User: How does this 63-residue minibinder sit on its target, a PbsX family transcriptional regulator?

Target: MSATFSVTKWDEQPVSEEMIDFPINRVQAEYELEGDLKGKAWVEYLLYYLESNKEDGHLATARITGFLHFEGQYKGKTGTFTAAEKGIFDKGSLDSPGMIIKGTGELHSLVGSYQYDFVGDNSKLILDFKDNE

Starting binder: MEIRNFLDAKKAIEQLEKEGKLSKEEVEKIYETFGDPEELADNPYFAGRFHPLSIAIRKIQNQ

Co-folded model of the target and the binder:
């Protein structure tokens, strides 16, 4: 099971400008999803950068934590879910699985996890969901 | 073409527009979503945008 996503917003700002040597950024992102998930997702991340490089963006390393909130359809069932994400971006590889916390509507019994395939030319969520309805 | 930084991303976007794979309106949408790559290259607060921008460009290059 999978869903392709497109990034429609990526708003990244430092936690505080007065603390510019404090290497945590807040990211607010939005995705449009197609496939086994159809709808929109809103994402709130904190990124703690261990390394970055203006000349080669592939040399960036960050710890990621946050939440994804989805609204739409999972295989034709309508509702929402919220997931917790925690992971690592390291040198062009994203390992930040999401774990479902809570669903609503027809998704109220939805549980499970997803992983990112977000490298090269791929932008996918690989889903491992269970729906007990 | 390898996209290693924001200046490479700007060149790739301009080339895709020249090839007809991106319209002017689509280029403006990319800049609205991620910011102007030339401005991003000089601002350390935008370093994290590079990965999603590079993937978005490569998806278009591989169409």
């Amino acid at each position: 099971m999978s869903a392709t996503f497109s990034v429609t917003k990526w708003d990244e700002q430092p936690v505080s400008e007065e603390m510019i040597d404090f290497p945590i950024n807040r990211v607010q992102a939005e995705y449009e999803l197609e496939g086994d998930l159809k709808g929109k997702a809103w994402v709130e991340y904190l990124l703690y950068y261990l390394e970055s490089n203006k000349e080669d963006g592939h040399l960036a390393t960050a710890r990621i934590t946050g939440f994804l909130h989805f609204e739409g359809q999972y295989k034709g069932k309508t509702g929402t879910f919220t997931a917790a994400e925690k992971g690592i971006f390291d040198k062009g590889s994203l390992d930040s699985p999401g774990m479902i916390i809570k669903g609503t509507g027809e998704l109220h019994s939805l549980v499970g996890s997803y992983q990112y395939d977000f490298v090269g030319d791929n932008s996918k969520l690989i889903l491992d969901f269970k729906d007990n309805e | 073409m390898e996209i290693r930084n924001f200046l490479d991303a700007k060149k790739a976007i301009e080339q895709l527009e020249k090839e007809g794979k991106l319209s002017k309106e689509e280029v403006e949408k990319i800049y609205e979503t991620f910011g102007d790559p030339e401005e991003l290259a000089d601002n350390p607060y935008f370093a994290g945008r590079f990965h999603p921008l590079s993937i978005a460009i490569r998806k278009i290059q591989n169409q």

Advisor: Every structure and binding effect here is computed, not measured. The binder's fourth helix lies across target W10, F89 and F118, with its far end beside target D121. Its second helix touches the target strand around V7, and binder R4 and N5 hydrogen-bond to target G57 and E55. Each mutant is compared with the baseline, the best design so far.

User: What does Y45F do?

Advisor: It underperforms in silico. Binder Y45, in a loop, rests against target I20, whereas the mutant has no reliable predicted placement. The missing hydroxyl may matter, though that contact does not explain why.

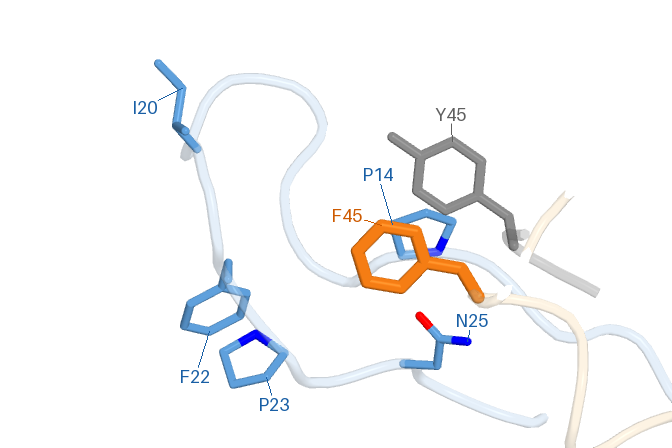
Y45F near target I20, P23 and N25, with the old side chain gray, the new one orange and target residues blue. Dashes in these pictures mark polar contacts in a single prediction; the text counts only contacts that most of the models share.

User: And R58P with N62S?

Advisor: The pair is expected to reduce affinity. In the fourth helix, binder R58 lies against target G120 and D121, and binder N62 hydrogen-bonds to that aspartate. The mutant cannot be placed confidently. Proline may disrupt the helix, but neither mutation is isolated.

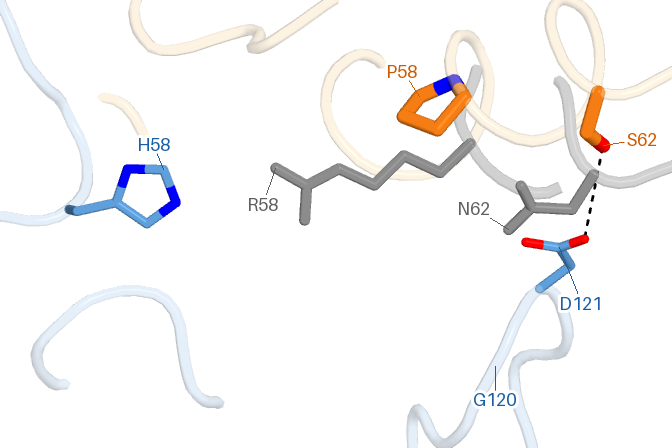
R58P and N62S with target H58, G120 and D121.

User: What about P52F?

Advisor: It outperforms the starting design in silico and becomes the baseline. Binder P52, in the fourth helix, touches target W10 and F118. Phenylalanine keeps both and reaches target F5 and V7, probably covering this hydrophobic patch more fully. Binder P44 and Y45 also gain backbone hydrogen bonds, though binder H51 loses its bond to target F118.

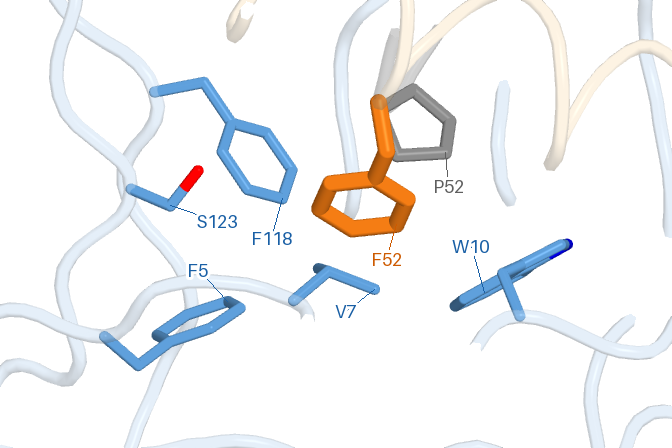
P52F with target F5, V7, W10 and F118.

User: How do R4Y and R49N fare together?

Advisor: They underperform in silico. Tyrosine at binder loop position 4 keeps the backbone bond to target G57 and touches D56. Binder R49, in the fourth helix, engages target W10 and E12 and forms a salt bridge with D11, while asparagine retains only W10. Lost reach and charge are plausible causes, though R4Y may contribute.

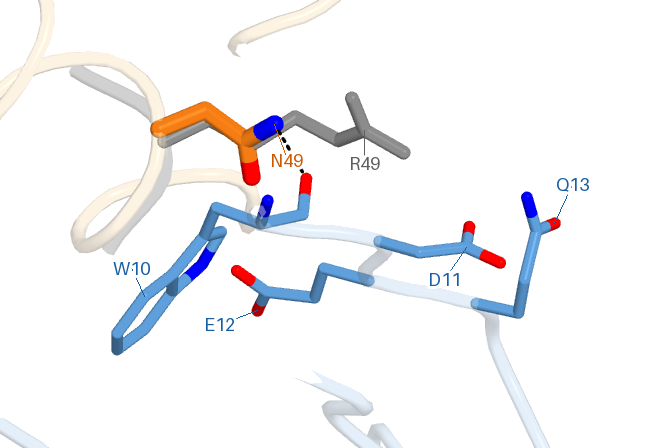
R49N with target W10, D11 and E12.

User: What happens with A47S?

Advisor: It is expected to reduce affinity. Binder A47, in the fourth helix, sits against target Y49 and bonds to it through the backbone. With serine, the binding arrangement is uncertain. A hydroxyl may be costly to bury beside that ring.

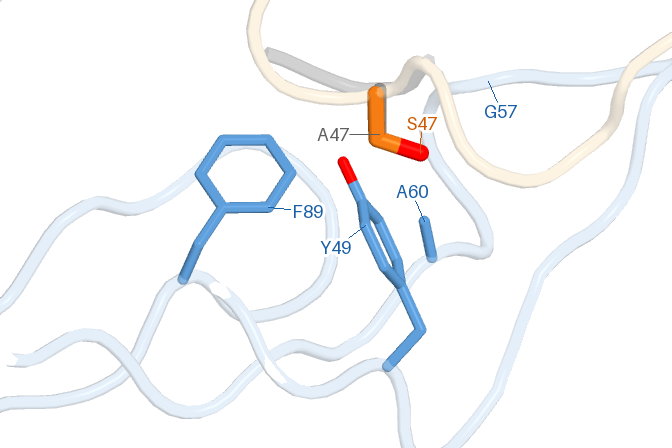
A47S with target Y49, G57, A60 and F89.

User: And R4K plus N43Q?

Advisor: This mutant underperforms in silico. Both binder positions are in loops. Lysine preserves the backbone bond to target G57 and adds contact with D56, while glutamine, like asparagine, only grazes target K54. These contacts do not explain the decline.

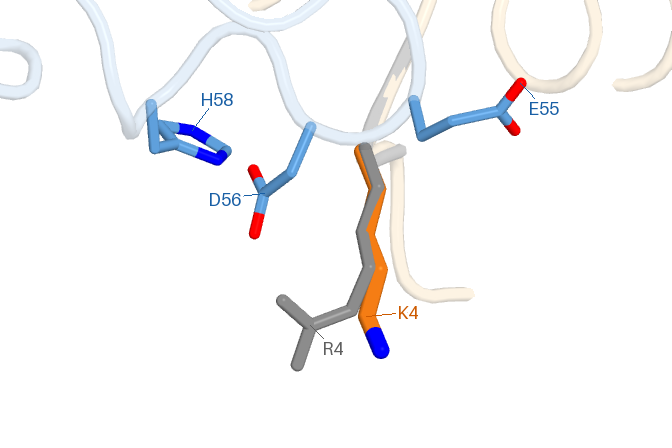
R4K with target E55, D56 and H58.

User: What does N5T do?

Advisor: Predicted affinity is about unchanged, and the baseline stays. In this binder loop, threonine still touches target E55 but loses asparagine's hydrogen bond to its backbone. A new bond from the backbone of binder I3 to target H58 may compensate.

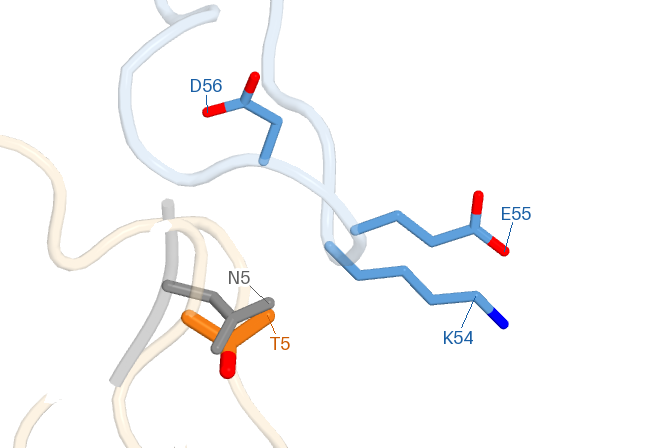
N5T with target K54, E55 and D56.

User: How about R58S with K59Y?

Advisor: Together they are expected to reduce affinity. In the baseline's fourth helix, R58 forms a salt bridge with target D121, and K59 leans on the same residue. No dependable pose emerges for the mutant. Removing both positive charges beside an aspartate probably hurts, although their shares cannot be separated.

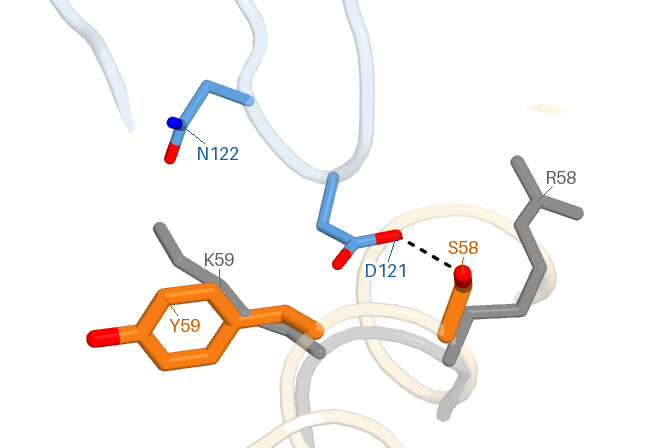
R58S and K59Y with target D121 and N122.

User: And F50M with K59H?

Advisor: In silico, they underperform. Binder F50, in the fourth helix, touches target G57 and H58, whereas methionine finds no lasting partner. Histidine only brushes target D121 and N122, where lysine rests on D121. Binder D42 gains a salt bridge to target K54, but binder R49 loses its own to target D11. Either mutation could be responsible.

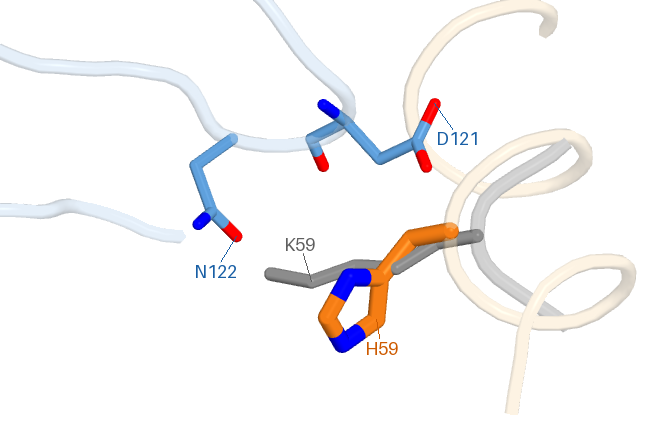
K59H with target D121 and N122.

User: What do G48L and H51F do?

Advisor: They are expected to enhance affinity greatly, and both join the baseline. Both lie in the fourth helix. Binder G48 offers only a backbone bond to target Y49; leucine keeps it and nestles among target W10, Y45, L47, F89 and L94. Phenylalanine retains histidine's contacts with target F89, G92 and F118 and adds L94. Filling this hydrophobic pocket seems to outweigh losing the salt bridge from binder R49 to target D11, though the credit belongs to the pair.

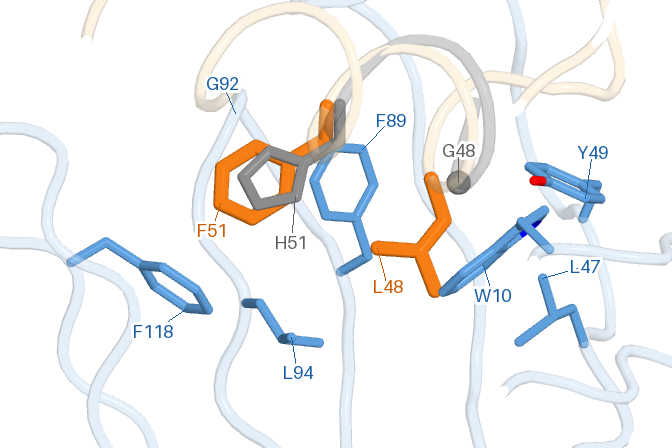
G48L and H51F with target W10, L47, F89, L94 and F118.

User: What about P44L?

Advisor: It underperforms by a wide margin in silico. Binder P44 rests against target K54, and the leucine mutant has no trustworthy placement. Proline's rigidity may shape the loop leading into the fourth helix.

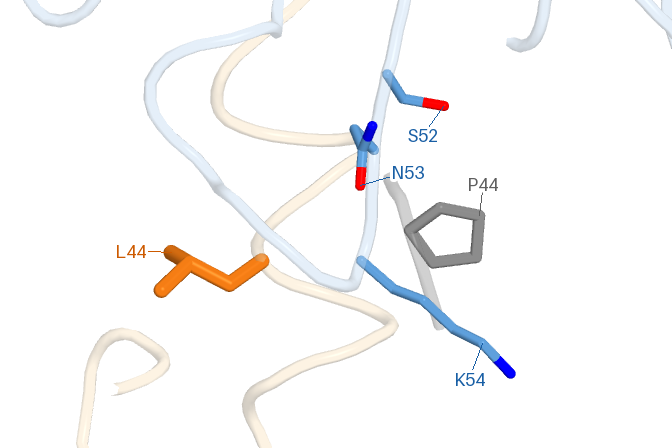
P44L, overlaid on the baseline's pose, with target S52, N53 and K54.

User: How does N5A with Y45F fare?

Advisor: It is expected to reduce affinity sharply. Alanine gives up binder N5's contact and hydrogen bond with target E55, and neighbouring binder R4 lets go of target D56 and G57. Phenylalanine still touches target P23 and Y49, but loses contact with target S52 and its backbone bond to Y49. Loosening two binder loops at once may explain the size of the drop.

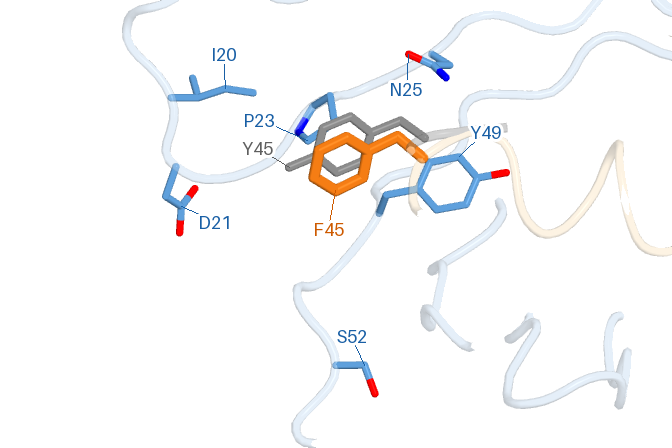
Y45F with target P23, N25, Y49 and S52.

User: And Y45L alone?

Advisor: Leucine underperforms tyrosine in silico. It keeps the contacts with target P23 and Y49 and the backbone bonds to target N25 and Y49, but no longer touches target S52. Phenylalanine shares that loss, which suggests that tyrosine's length and hydroxyl suit this site.

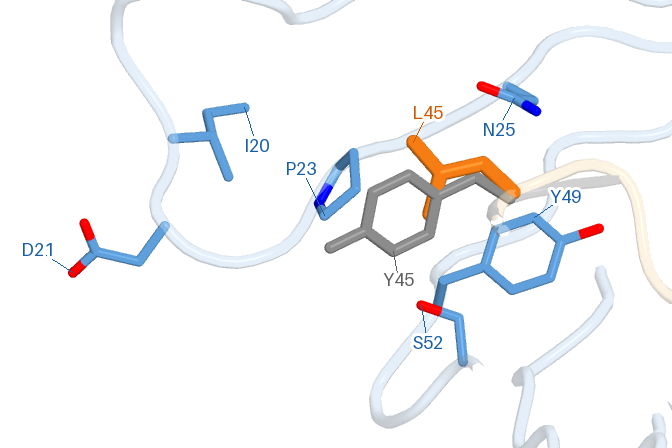
Y45L with target P23, N25, Y49 and S52.

User: What happens with F46G and F50L?

Advisor: This mutant outperforms the baseline in silico and replaces it. Binder F46, in the loop, touches target E12, while glycine merely skims target Y49. In the helix, binder F50's contacts with target G57 and H58 shrink to a glancing one with G57. Meanwhile, binder A47 settles against target G57 and F89, and binder D42 forms a salt bridge with target K54. Less bulk may let these neighbours fit better, but neither mutation is tested alone.

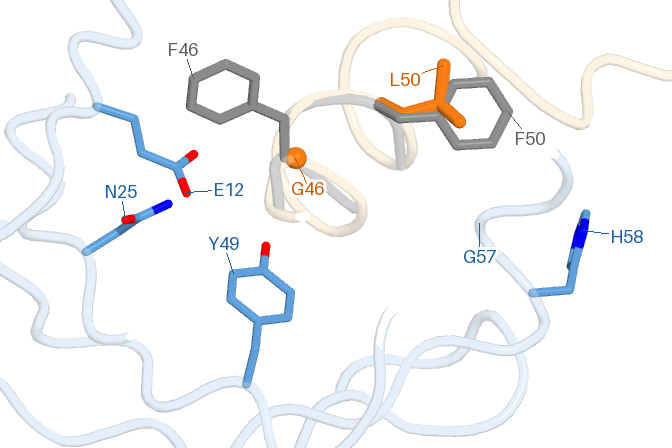
F46G and F50L with target E12, Y49, G57 and H58.

User: How about E2R with R58P?

Advisor: The combination is expected to reduce affinity. Binder E2, in a loop, hardly reaches target H58, and arginine makes no consistent contact. Proline removes binder R58's salt bridge to target D121, and binder I55 also loses that aspartate. Lost charge pairing and a distorted helix are likely contributors, though E2R cannot be ruled out.

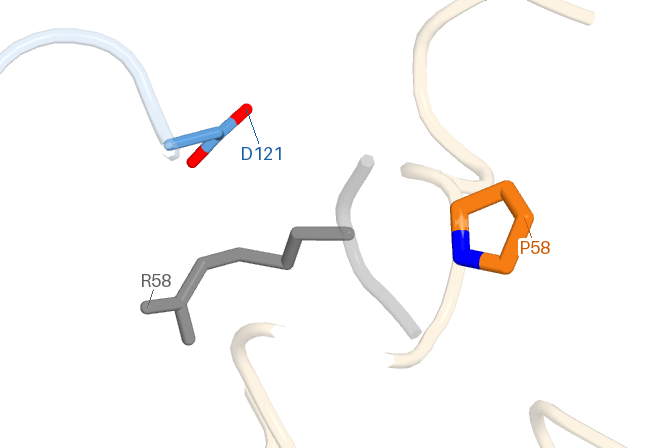
R58P with target D121.

User: And L48W with F51L?

Advisor: They underperform heavily in silico. Tryptophan keeps all of binder L48's partners and adds target I64. Leucine at binder position 51 holds target F89 but loses G92 and F118, and binder F52 loses target L94. The large indole may crowd the pocket, the leucine may cover too little, or both.

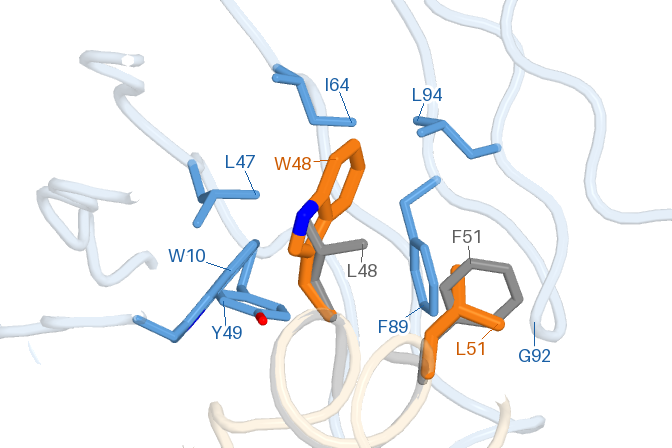
L48W and F51L with target W10, I64, F89, G92 and L94.

User: What does N62Y do?

Advisor: It roughly matches the baseline in silico and is not kept. Binder N62, at the end of the fourth helix, now only grazes target D121, and tyrosine has no stable partner, so the position probably contributes little here.

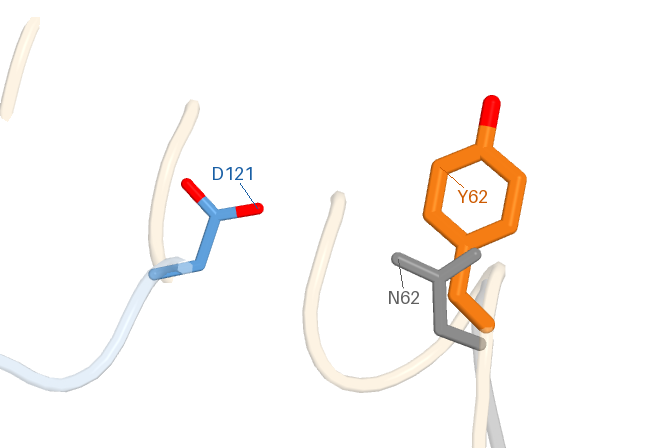
N62Y with target D121.

User: Which design comes out best overall?

Advisor: The one carrying P52F, G48L, H51F, F46G and F50L. It far outperforms the starting design in silico, and its interface is predicted with confidence.

Final binder: MEIRNFLDAKKAIEQLEKEGKLSKEEVEKIYETFGDPEELADNPYGALRLFFLSIAIRKIQNQ

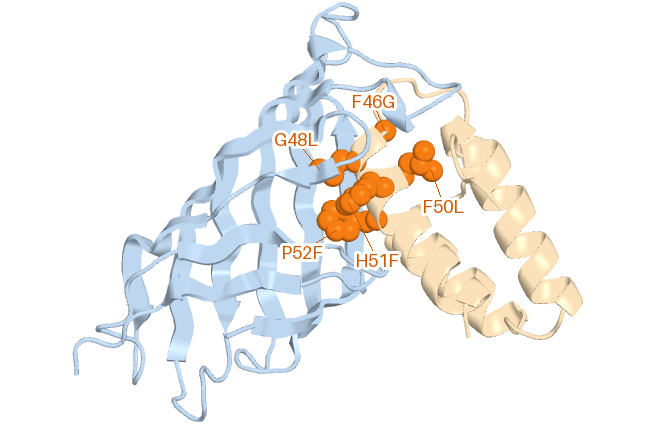
The final complex, with the target pale blue, the binder pale orange and side chains that differ from the start as orange spheres.

User: What does this target want from a binder?

Advisor: The predictions favor a hydrophobic helix face over target W10, F89, L94 and F118, with leucine at binder position 48 and phenylalanine at 51 and 52. Only the gain at 52 is isolated; 48 and 51 are supported as a pair.

Around that core, they favor binder P44, Y45 and a small A47, with less bulk at 46 and 50 when glycine and leucine come together. They also favor keeping binder R49 near target W10 and E12, and positively charged binder R58 and K59 beside target D121, although that evidence comes from double mutants. Binder R4 and N5 hold the target loop from E55 to G57. Threonine is tolerated at binder position 5, as is tyrosine at 62.

They disfavor replacing the binder's loop proline or Y45, putting serine at 47, and combinations that introduce proline at 58, strip the charges facing target D121, or pair tryptophan at 48 with leucine at 51.